# Shaping a nanobody against a RelE/StbE toxin

A histidine on one of the target's helices marks this binding site, which extends across a neighboring helix and the edge of a strand. The target is a bacterial addiction module toxin of the RelE/StbE family, and the binder is a nanobody. All structures and outcomes here are computed predictions, and real binding may differ.

Target sequence: MKYRVDMNKEVRKFLHTHPEVSAKFISALEQIAQNPFDNALDIKKLQGQSHKYRLRIGKYRLLYEIIDEQILIYAYKAQSRGDVYK

Starting nanobody: QVQLVESGGGLVQAGGSLRLSCTASGYISSSSIMAWYRQAPGKERELVAAIYLSRYTYYADSVKGRFTISRDNTKNTVSLQMDSLKPEDTAVYYCNARQVSRRSLEVLEFWGQGTQVTVSS

A model of the two together, with the target as the first chain:
């Protein structure tokens, strides 16, 4: 079963301001939606939280939730390490 | 080899509407990001609108509520409906696509030739 993908305003802004990586994150989110737990992506479950995960691509990280009752992958935060002073 | 071809530009009076269309030749994945950029004389090229996963959209603040991006994967086409046009919307509009190469996993980027939109007062 294919999950739906959604993202908040912060993640959408990150994607349009980081064109060097945004296509990779979109491709990854599609792969997660197809198979949330059996893929070759660099994903770790966040400690102490049963439904939250971190996807890493290079220096960038995307945090997302899996909301099974809605069949939904929800991306809620995106970061780069280069944003230390922002 | 992917080529993007824009159409629908032209001269229109302020308050009017235009619909830009961009058709891709070659393979464009359904997971690609397709977008419209514009560049006015003496200004940097700016993102106007983007569509992700064939349905999620982003709009620059200057066009939000007036422009609508849409995508038809069966026709390999992305469109920009531009309503309530203002003279400051005058620019060359470019179609853009970005996707991950299936073989190399690198990001491939494609640009159209641009189409002129001129909004007179």
């Amino acid at each position: 079963m294919k999950y739906r993908v959604d993202m908040n305003k912060e993640v959408r802004k990150f994607l349009h301001t980081h064109p060097e990586v945004s296509a990779k994150f979109i491709s990854a989110l599609e792969q997660i939606a197809q198979n949330p737990f059996d893929n070759a992506l660099d994903i770790k479950k966040l400690q102490g939280q049963s439904h939250k995960y971190r996807l890493r691509i290079g220096k960038y990280r995307l945090l997302y939730e899996i909301i099974d009752e809605q069949i939904l992958i929800y991306a809620y935060k995106a970061q780069s390490r280069g944003d230390v002073y922002k | 080899q992917v080529q993007l071809v824009e159409s629908g530009g032209g001269l229109v009076q302020a308050g009017g509407s235009l619909r830009l269309s961009c058709t891709a030749s070659g393979y464009i994945s359904s997971s690609s990001i397709m977008a419209w950029y514009r560049q006015a004389p003496g200004k940097e090229r700016e993102l106007v609108a983007a569509i992700y996963l064939s349905r999620y959209t982003y709009y620059a603040d200057s066009v939000k509520g007036r422009f609508t991006i849409s995508r038809d994967n069966t026709k390999n086409t992305v469109s920009l409906q531009m309503d309530s046009l203002k003279p400051e919307d005058t620019a060359v509009y470019y179609c853009n696509a970005r996707q991950v190469s299936r073989r190399s996993l690198e990001v491939l980027e494609f640009w159209g030739q641009g189409t002129q939109v001129t909004v007179s007062s």

Residues are numbered sequentially along each chain, not by an antibody scheme. Every swap is in the nanobody, and each candidate is compared with the parent, the best design so far.

## Y56F

Y56 in CDR2 lies against target V5 and D6 and hydrogen bonds to the V5 backbone. Y56F is predicted to be a gain for binding, and this candidate becomes the parent. The phenyl ring gives up the hydrogen bond and rests on target D6, M7 and R12. Without a hydroxyl to satisfy, it may settle more easily against their nonpolar parts.

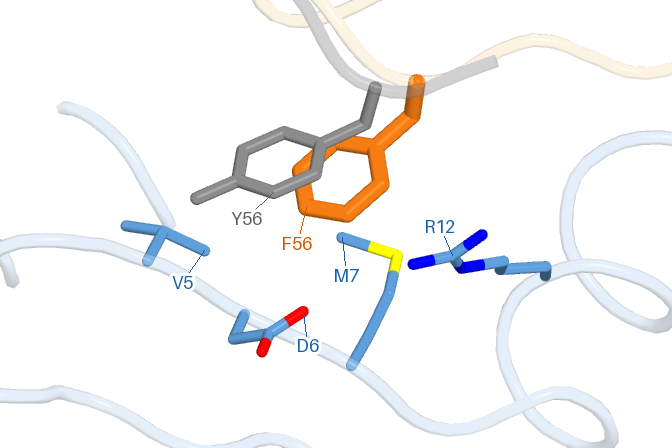
Y56F with target V5, D6, M7 and R12, showing the old side chain in gray, the new in orange and target residues in blue. In every panel, a dashed line is a polar contact in that particular model; the text counts only contacts that most of the models share.

## R98E and V107E

In CDR3, R98 touches target P19, while V107 meets target A23 and K24. In this binder, changing both to glutamate is expected to reduce binding sharply. The model cannot place the candidate with confidence, so no contacts explain the result. Burying carboxylates against proline and alanine could be costly, even with a lysine nearby.

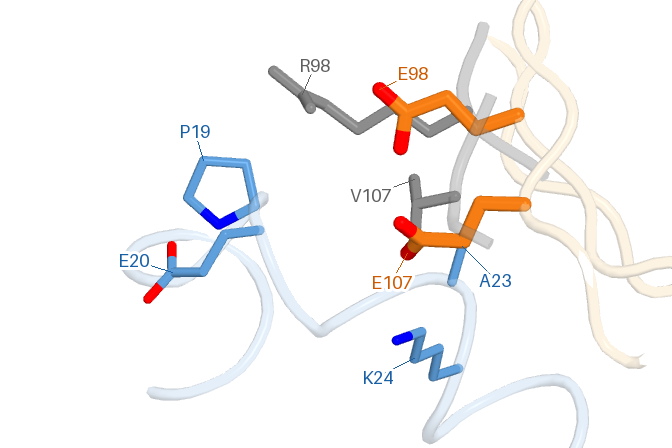
R98E and V107E with target P19, E20, A23 and K24.

## S31N and V100T

S31 in CDR1 grazes target I26, S27 and E30, and V100 in CDR3 covers target A23, K24 and S27. The modeled complex suggests that S31N with V100T loosens binding. N31 leans on E30, while T100 keeps A23 and K24 but leaves S27. Both swaps add polar groups that find no hydrogen bond to the target, a possible cost.

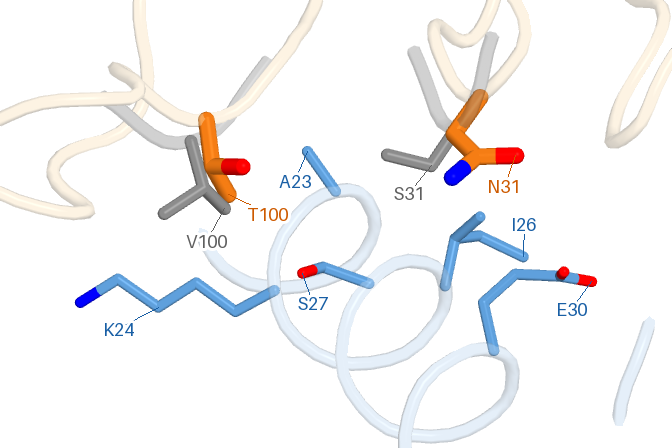
S31N and V100T with target A23, K24, I26, S27 and E30.

## S101R

S101 in CDR3 has no stable contact with the target. Our model suggests that S101R hinders recognition. The arginine finds no lasting partner either, so the contacts leave this loss unexplained.

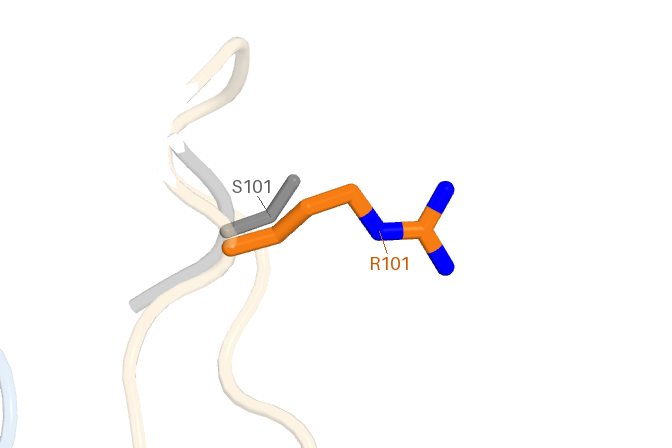
S101R, with no target residue near enough to draw.

## R55F and F56S

In CDR2, R55 hydrogen bonds to the target V5 backbone, and F56 rests on target D6, M7 and R12. R55F with F56S is a predicted loss for binding. F55 makes no steady contact, and S56 only brushes V5, D6 and R12. The binder's T57 gains a backbone hydrogen bond to R12, but its K64 approaches the similarly charged target K9. Losing both a hydrogen bond and ring packing at the strand probably outweighs the gain.

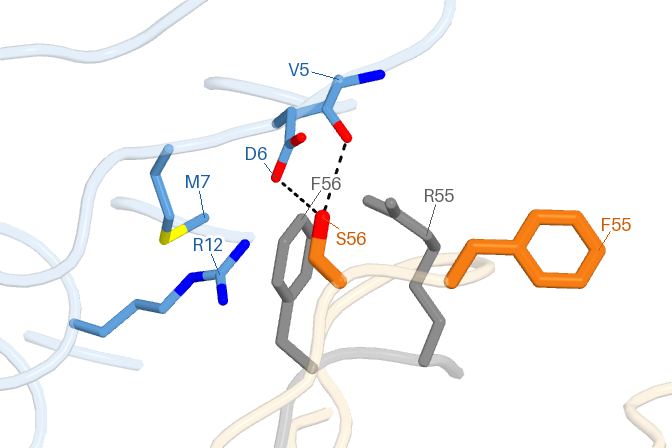
R55F and F56S with target V5, D6, M7 and R12.

## Y52W and R55Y

Y52 in CDR2 sits against target M7 and I26, and R55 bonds to the target V5 backbone. In this binder, Y52W with R55Y is expected to reduce binding. W52 adds target R12 and L15 to its contacts, while Y55 loses the bond and hardly reaches V5. Either the bulkier ring or the missing bond could be responsible.

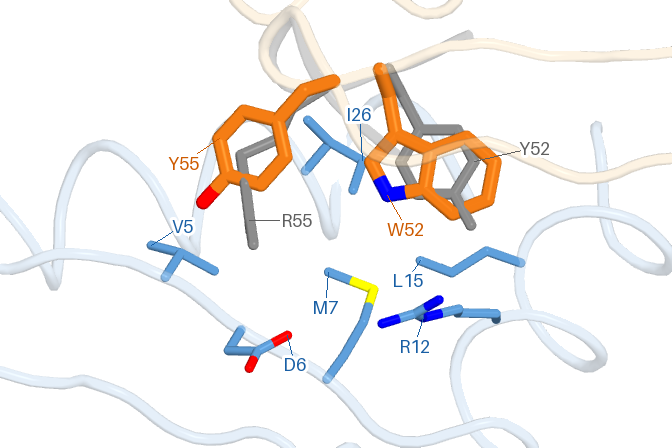
Y52W and R55Y with target V5, D6, M7, R12, L15 and I26.

## Y58F

Y58 in CDR2 lies against target H16. The modeled complex suggests that Y58F leaves binding about the same, and the parent is kept. F58 makes the same contact, so the tyrosine hydroxyl appears to contribute little.

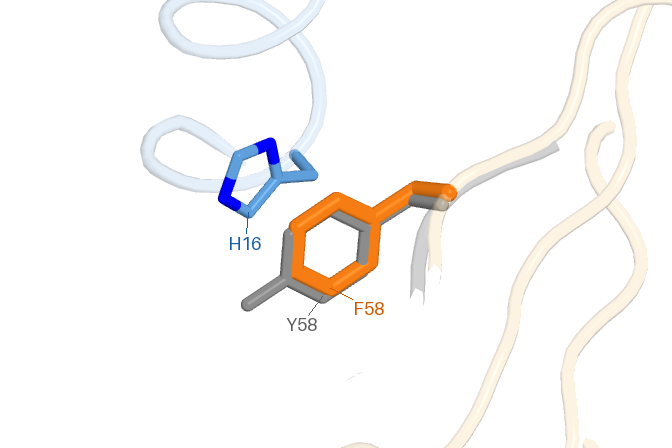
Y58F with target H16.

## I33W and Y52L

I33 in CDR1 fits against target S22, A23 and I26, and Y52 touches target M7 and I26. Our model suggests that I33W with Y52L greatly hinders recognition. W33 leaves its helical patch for target P19, while L52 meets L15, H16 and I26. Tryptophan may be too large for the space that isoleucine fills.

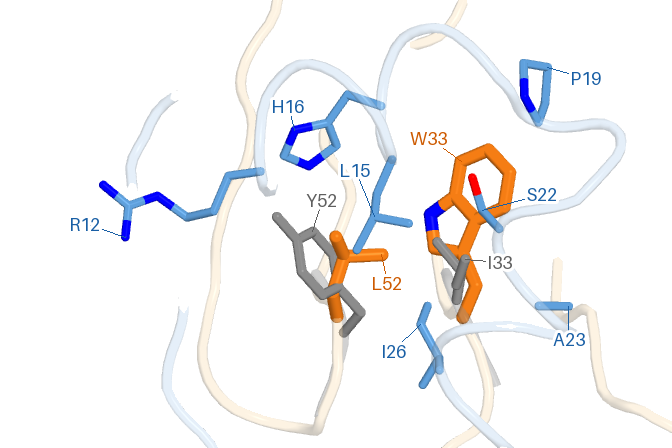
I33W and Y52L with target R12, L15, H16, P19, S22, A23 and I26.

## Y52L and V100T

Here I33 stays, and the swaps replace Y52, on target M7 and I26, and V100, on target A23, K24 and S27. Y52L with V100T is predicted to be a loss for binding. L52 trades M7 for L15, and T100 again leaves S27. Leucine may fill the site less well than a ring, though neither swap is isolated. The milder loss hints that I33W adds to the previous candidate's decline.

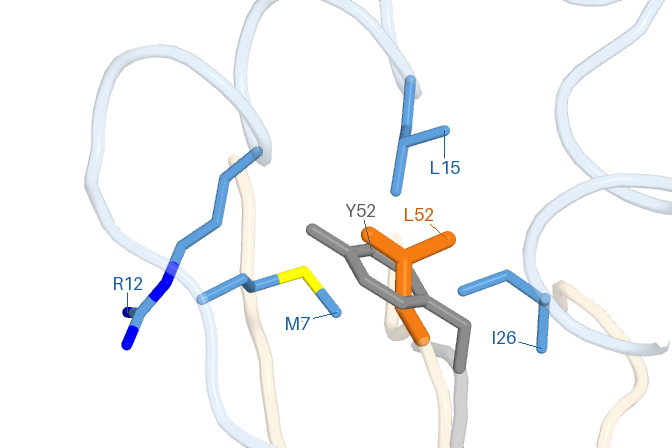
Y52L with target M7, R12, L15 and I26.

## S31I and F56Y

S31 skims target I26, S27 and E30, while F56 contacts target D6, M7 and R12. In this binder, S31I with F56Y is expected to reduce binding sharply. I31 has no steady contact, although neighboring S32 now touches target A23. Y56 hydrogen bonds to D6 and the V5 backbone but leaves M7. As in the first candidate, the hydroxyl's bonds may not repay the cost of shedding water.

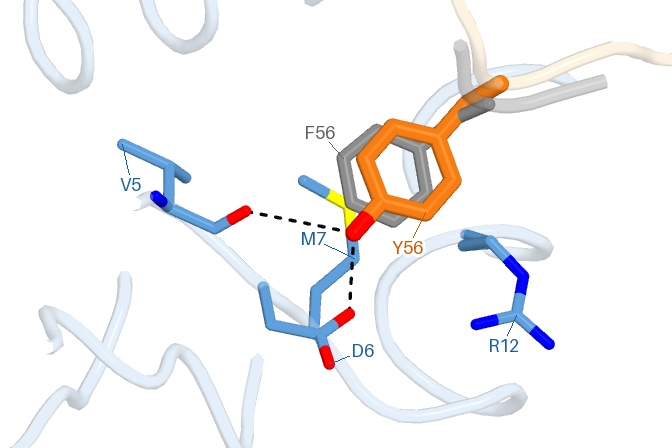
F56Y with target V5, D6, M7 and R12.

## Y58S and S101R

Y58 rests on target H16, and S101 has no steady partner. The modeled complex suggests that Y58S with S101R tightens binding, and both swaps pass into the new parent.

S58 still touches H16 and now hydrogen bonds to it, as do the backbones of framework residues L47 and A60. R101 remains without a stable contact. Removing the ring probably lets the histidine approach the framework. Since S101R alone is unfavorable, Y58S is the likelier driver, although it is never tested by itself.

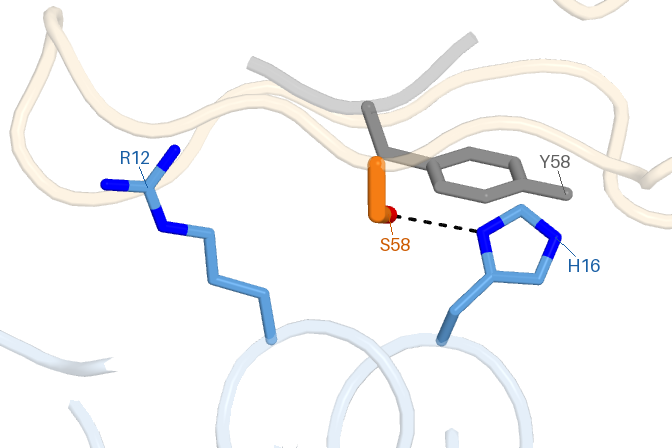
Y58S with target R12 and H16.

## Y52W

In this parent, Y52 touches target L15 and I26 and hydrogen bonds to the H16 backbone. Our model suggests that Y52W strongly hinders recognition. W52 reaches target M7, R12, L15 and I26, but the bonds to H16 from position 52, L47 and A60 all disappear. The larger ring likely shifts the histidine's helix away from its partners, so touching more residues does not mean a better fit.

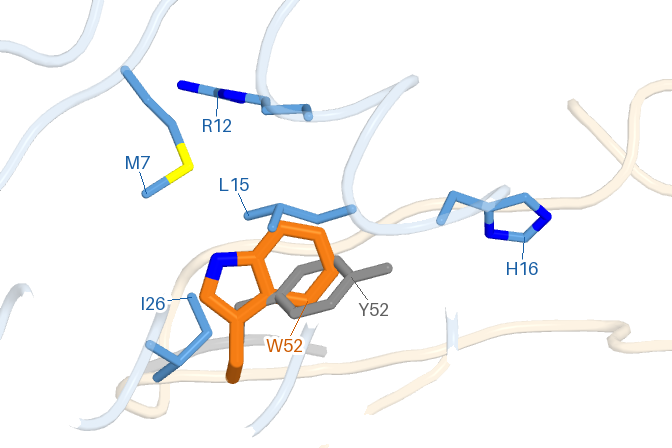
Y52W with target M7, R12, L15, H16 and I26.

## R98L and V107T

R98 contacts target P19 and hydrogen bonds to its backbone, while V107 lies on target K24. R98L with V107T is a predicted loss for binding. L98 moves to target A23, and T107 only grazes K24. Leucine cannot donate the arginine's hydrogen bond, and threonine is probably a poorer match for lysine's hydrocarbon stem.

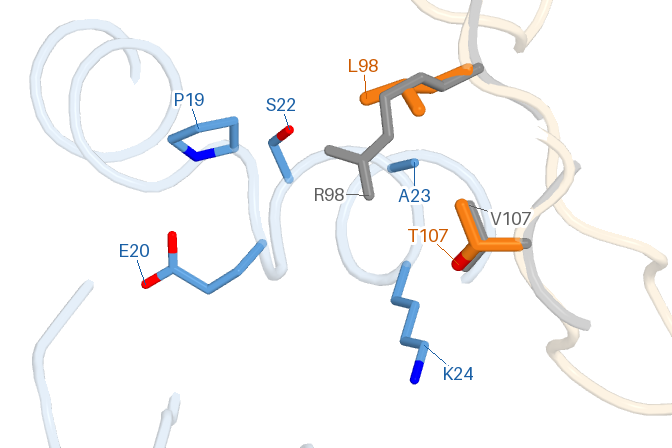
R98L and V107T with target P19, E20, S22, A23 and K24.

## S31I and V100T

S31 now touches target E30, and V100 covers target A23, K24 and S27. In this binder, S31I with V100T is expected to boost binding, and the candidate becomes the parent.

I31 makes no steady contact, but T100 sits on S27 and hydrogen bonds to E30. The binder's S32 also bonds to E30, R101 gains a backbone bond to S27, and R98 reaches A23. In exchange, I33 leaves target S22 and Y52 loses its bond to H16. The loops seem to resettle so that threonine's hydroxyl finds a partner. Both swaps appear in earlier losing pairs, so their value probably depends on each other or on this parent.

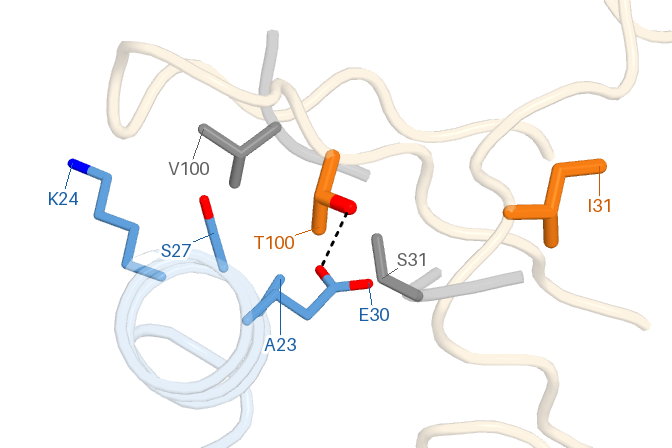
S31I and V100T with target A23, K24, S27 and E30.

## S58Y and R101S

S58 hydrogen bonds to target H16, and R101 makes a backbone bond to target S27. The modeled complex suggests that reverting both, with S58Y and R101S, loosens binding greatly. S101 keeps the S27 bond. Y58 touches H16 without bonding to it, L47 and A60 lose their H16 bonds, and Y52 leaves target L15. This supports the idea that a ring at 58 keeps the histidine from the framework.

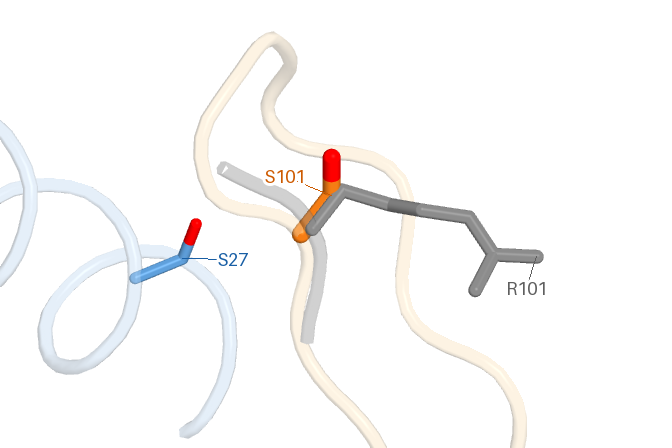
R101S with target S27.

## F56Y and R101S

F56 lies across target V5, D6, M7 and R12, and R101 has its backbone bond to target S27. Our model suggests that F56Y with R101S strongly hinders recognition. Y56 bonds to D6 and the V5 backbone, while S101 loses steady contact. I33 regains target S22, but the bonds from S32 to E30, R55 to V5 and A60 to H16 vanish. Tyrosine may distort the wider fit, though R101S could share the blame.

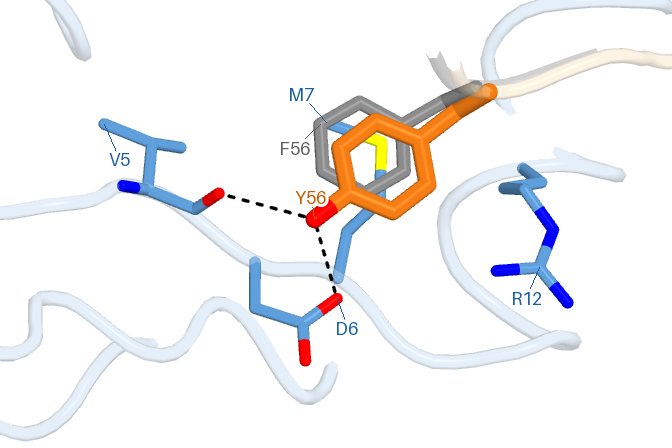
F56Y with target V5, D6, M7 and R12.

## The resulting design

The best design carries S31I, Y56F, Y58S, V100T and S101R. It has a confidently modeled interface and is predicted to bind far better than the starting nanobody.

Final sequence: QVQLVESGGGLVQAGGSLRLSCTASGYISSISIMAWYRQAPGKERELVAAIYLSRFTSYADSVKGRFTISRDNTKNTVSLQMDSLKPEDTAVYYCNARQTRRRSLEVLEFWGQGTQVTVSS

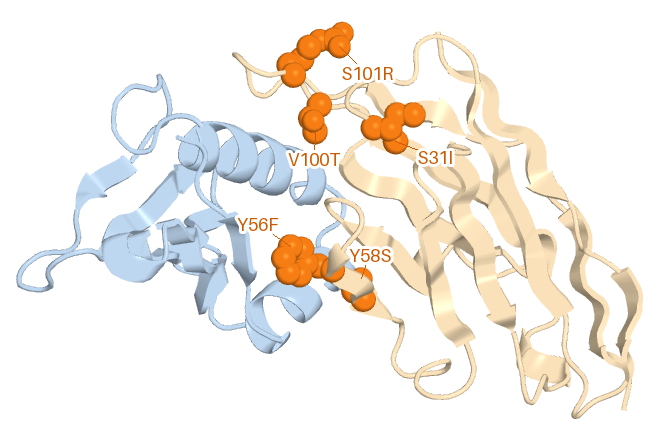
The final complex, with the target pale blue, the binder pale orange and side chains that differ from the start as orange spheres.

## What this target wants

Around target H16, the predictions favor a small polar residue at binder position 58, leaving room for backbone bonds from L47 and A60. Nearby, framework D61 forms a salt bridge with target K13. At the strand, they favor phenylalanine at 56 and arginine at 55, which bonds to the target V5 backbone.

Target I26 is best served by the binder's I33, Y52 and L53, moderately sized side chains with nonpolar surface. Target E30 takes hydrogen bonds from S32 and T100, though threonine is favored only alongside I31 in the later parent. In CDR3, R98 bonds to target P19 and S22, R101 and S104 make backbone bonds to S27, and V107 covers A23 and K24. L105 adds nonpolar contact with target A28, L41 and I57.

The predictions disfavor tryptophan at 52, tyrosine at 56 and a ring at 58. With less certainty, since these come only in pairs, they also disfavor tryptophan at 33, leucine at 52, aromatics at 55, serine at 56, and acids at 98 and 107.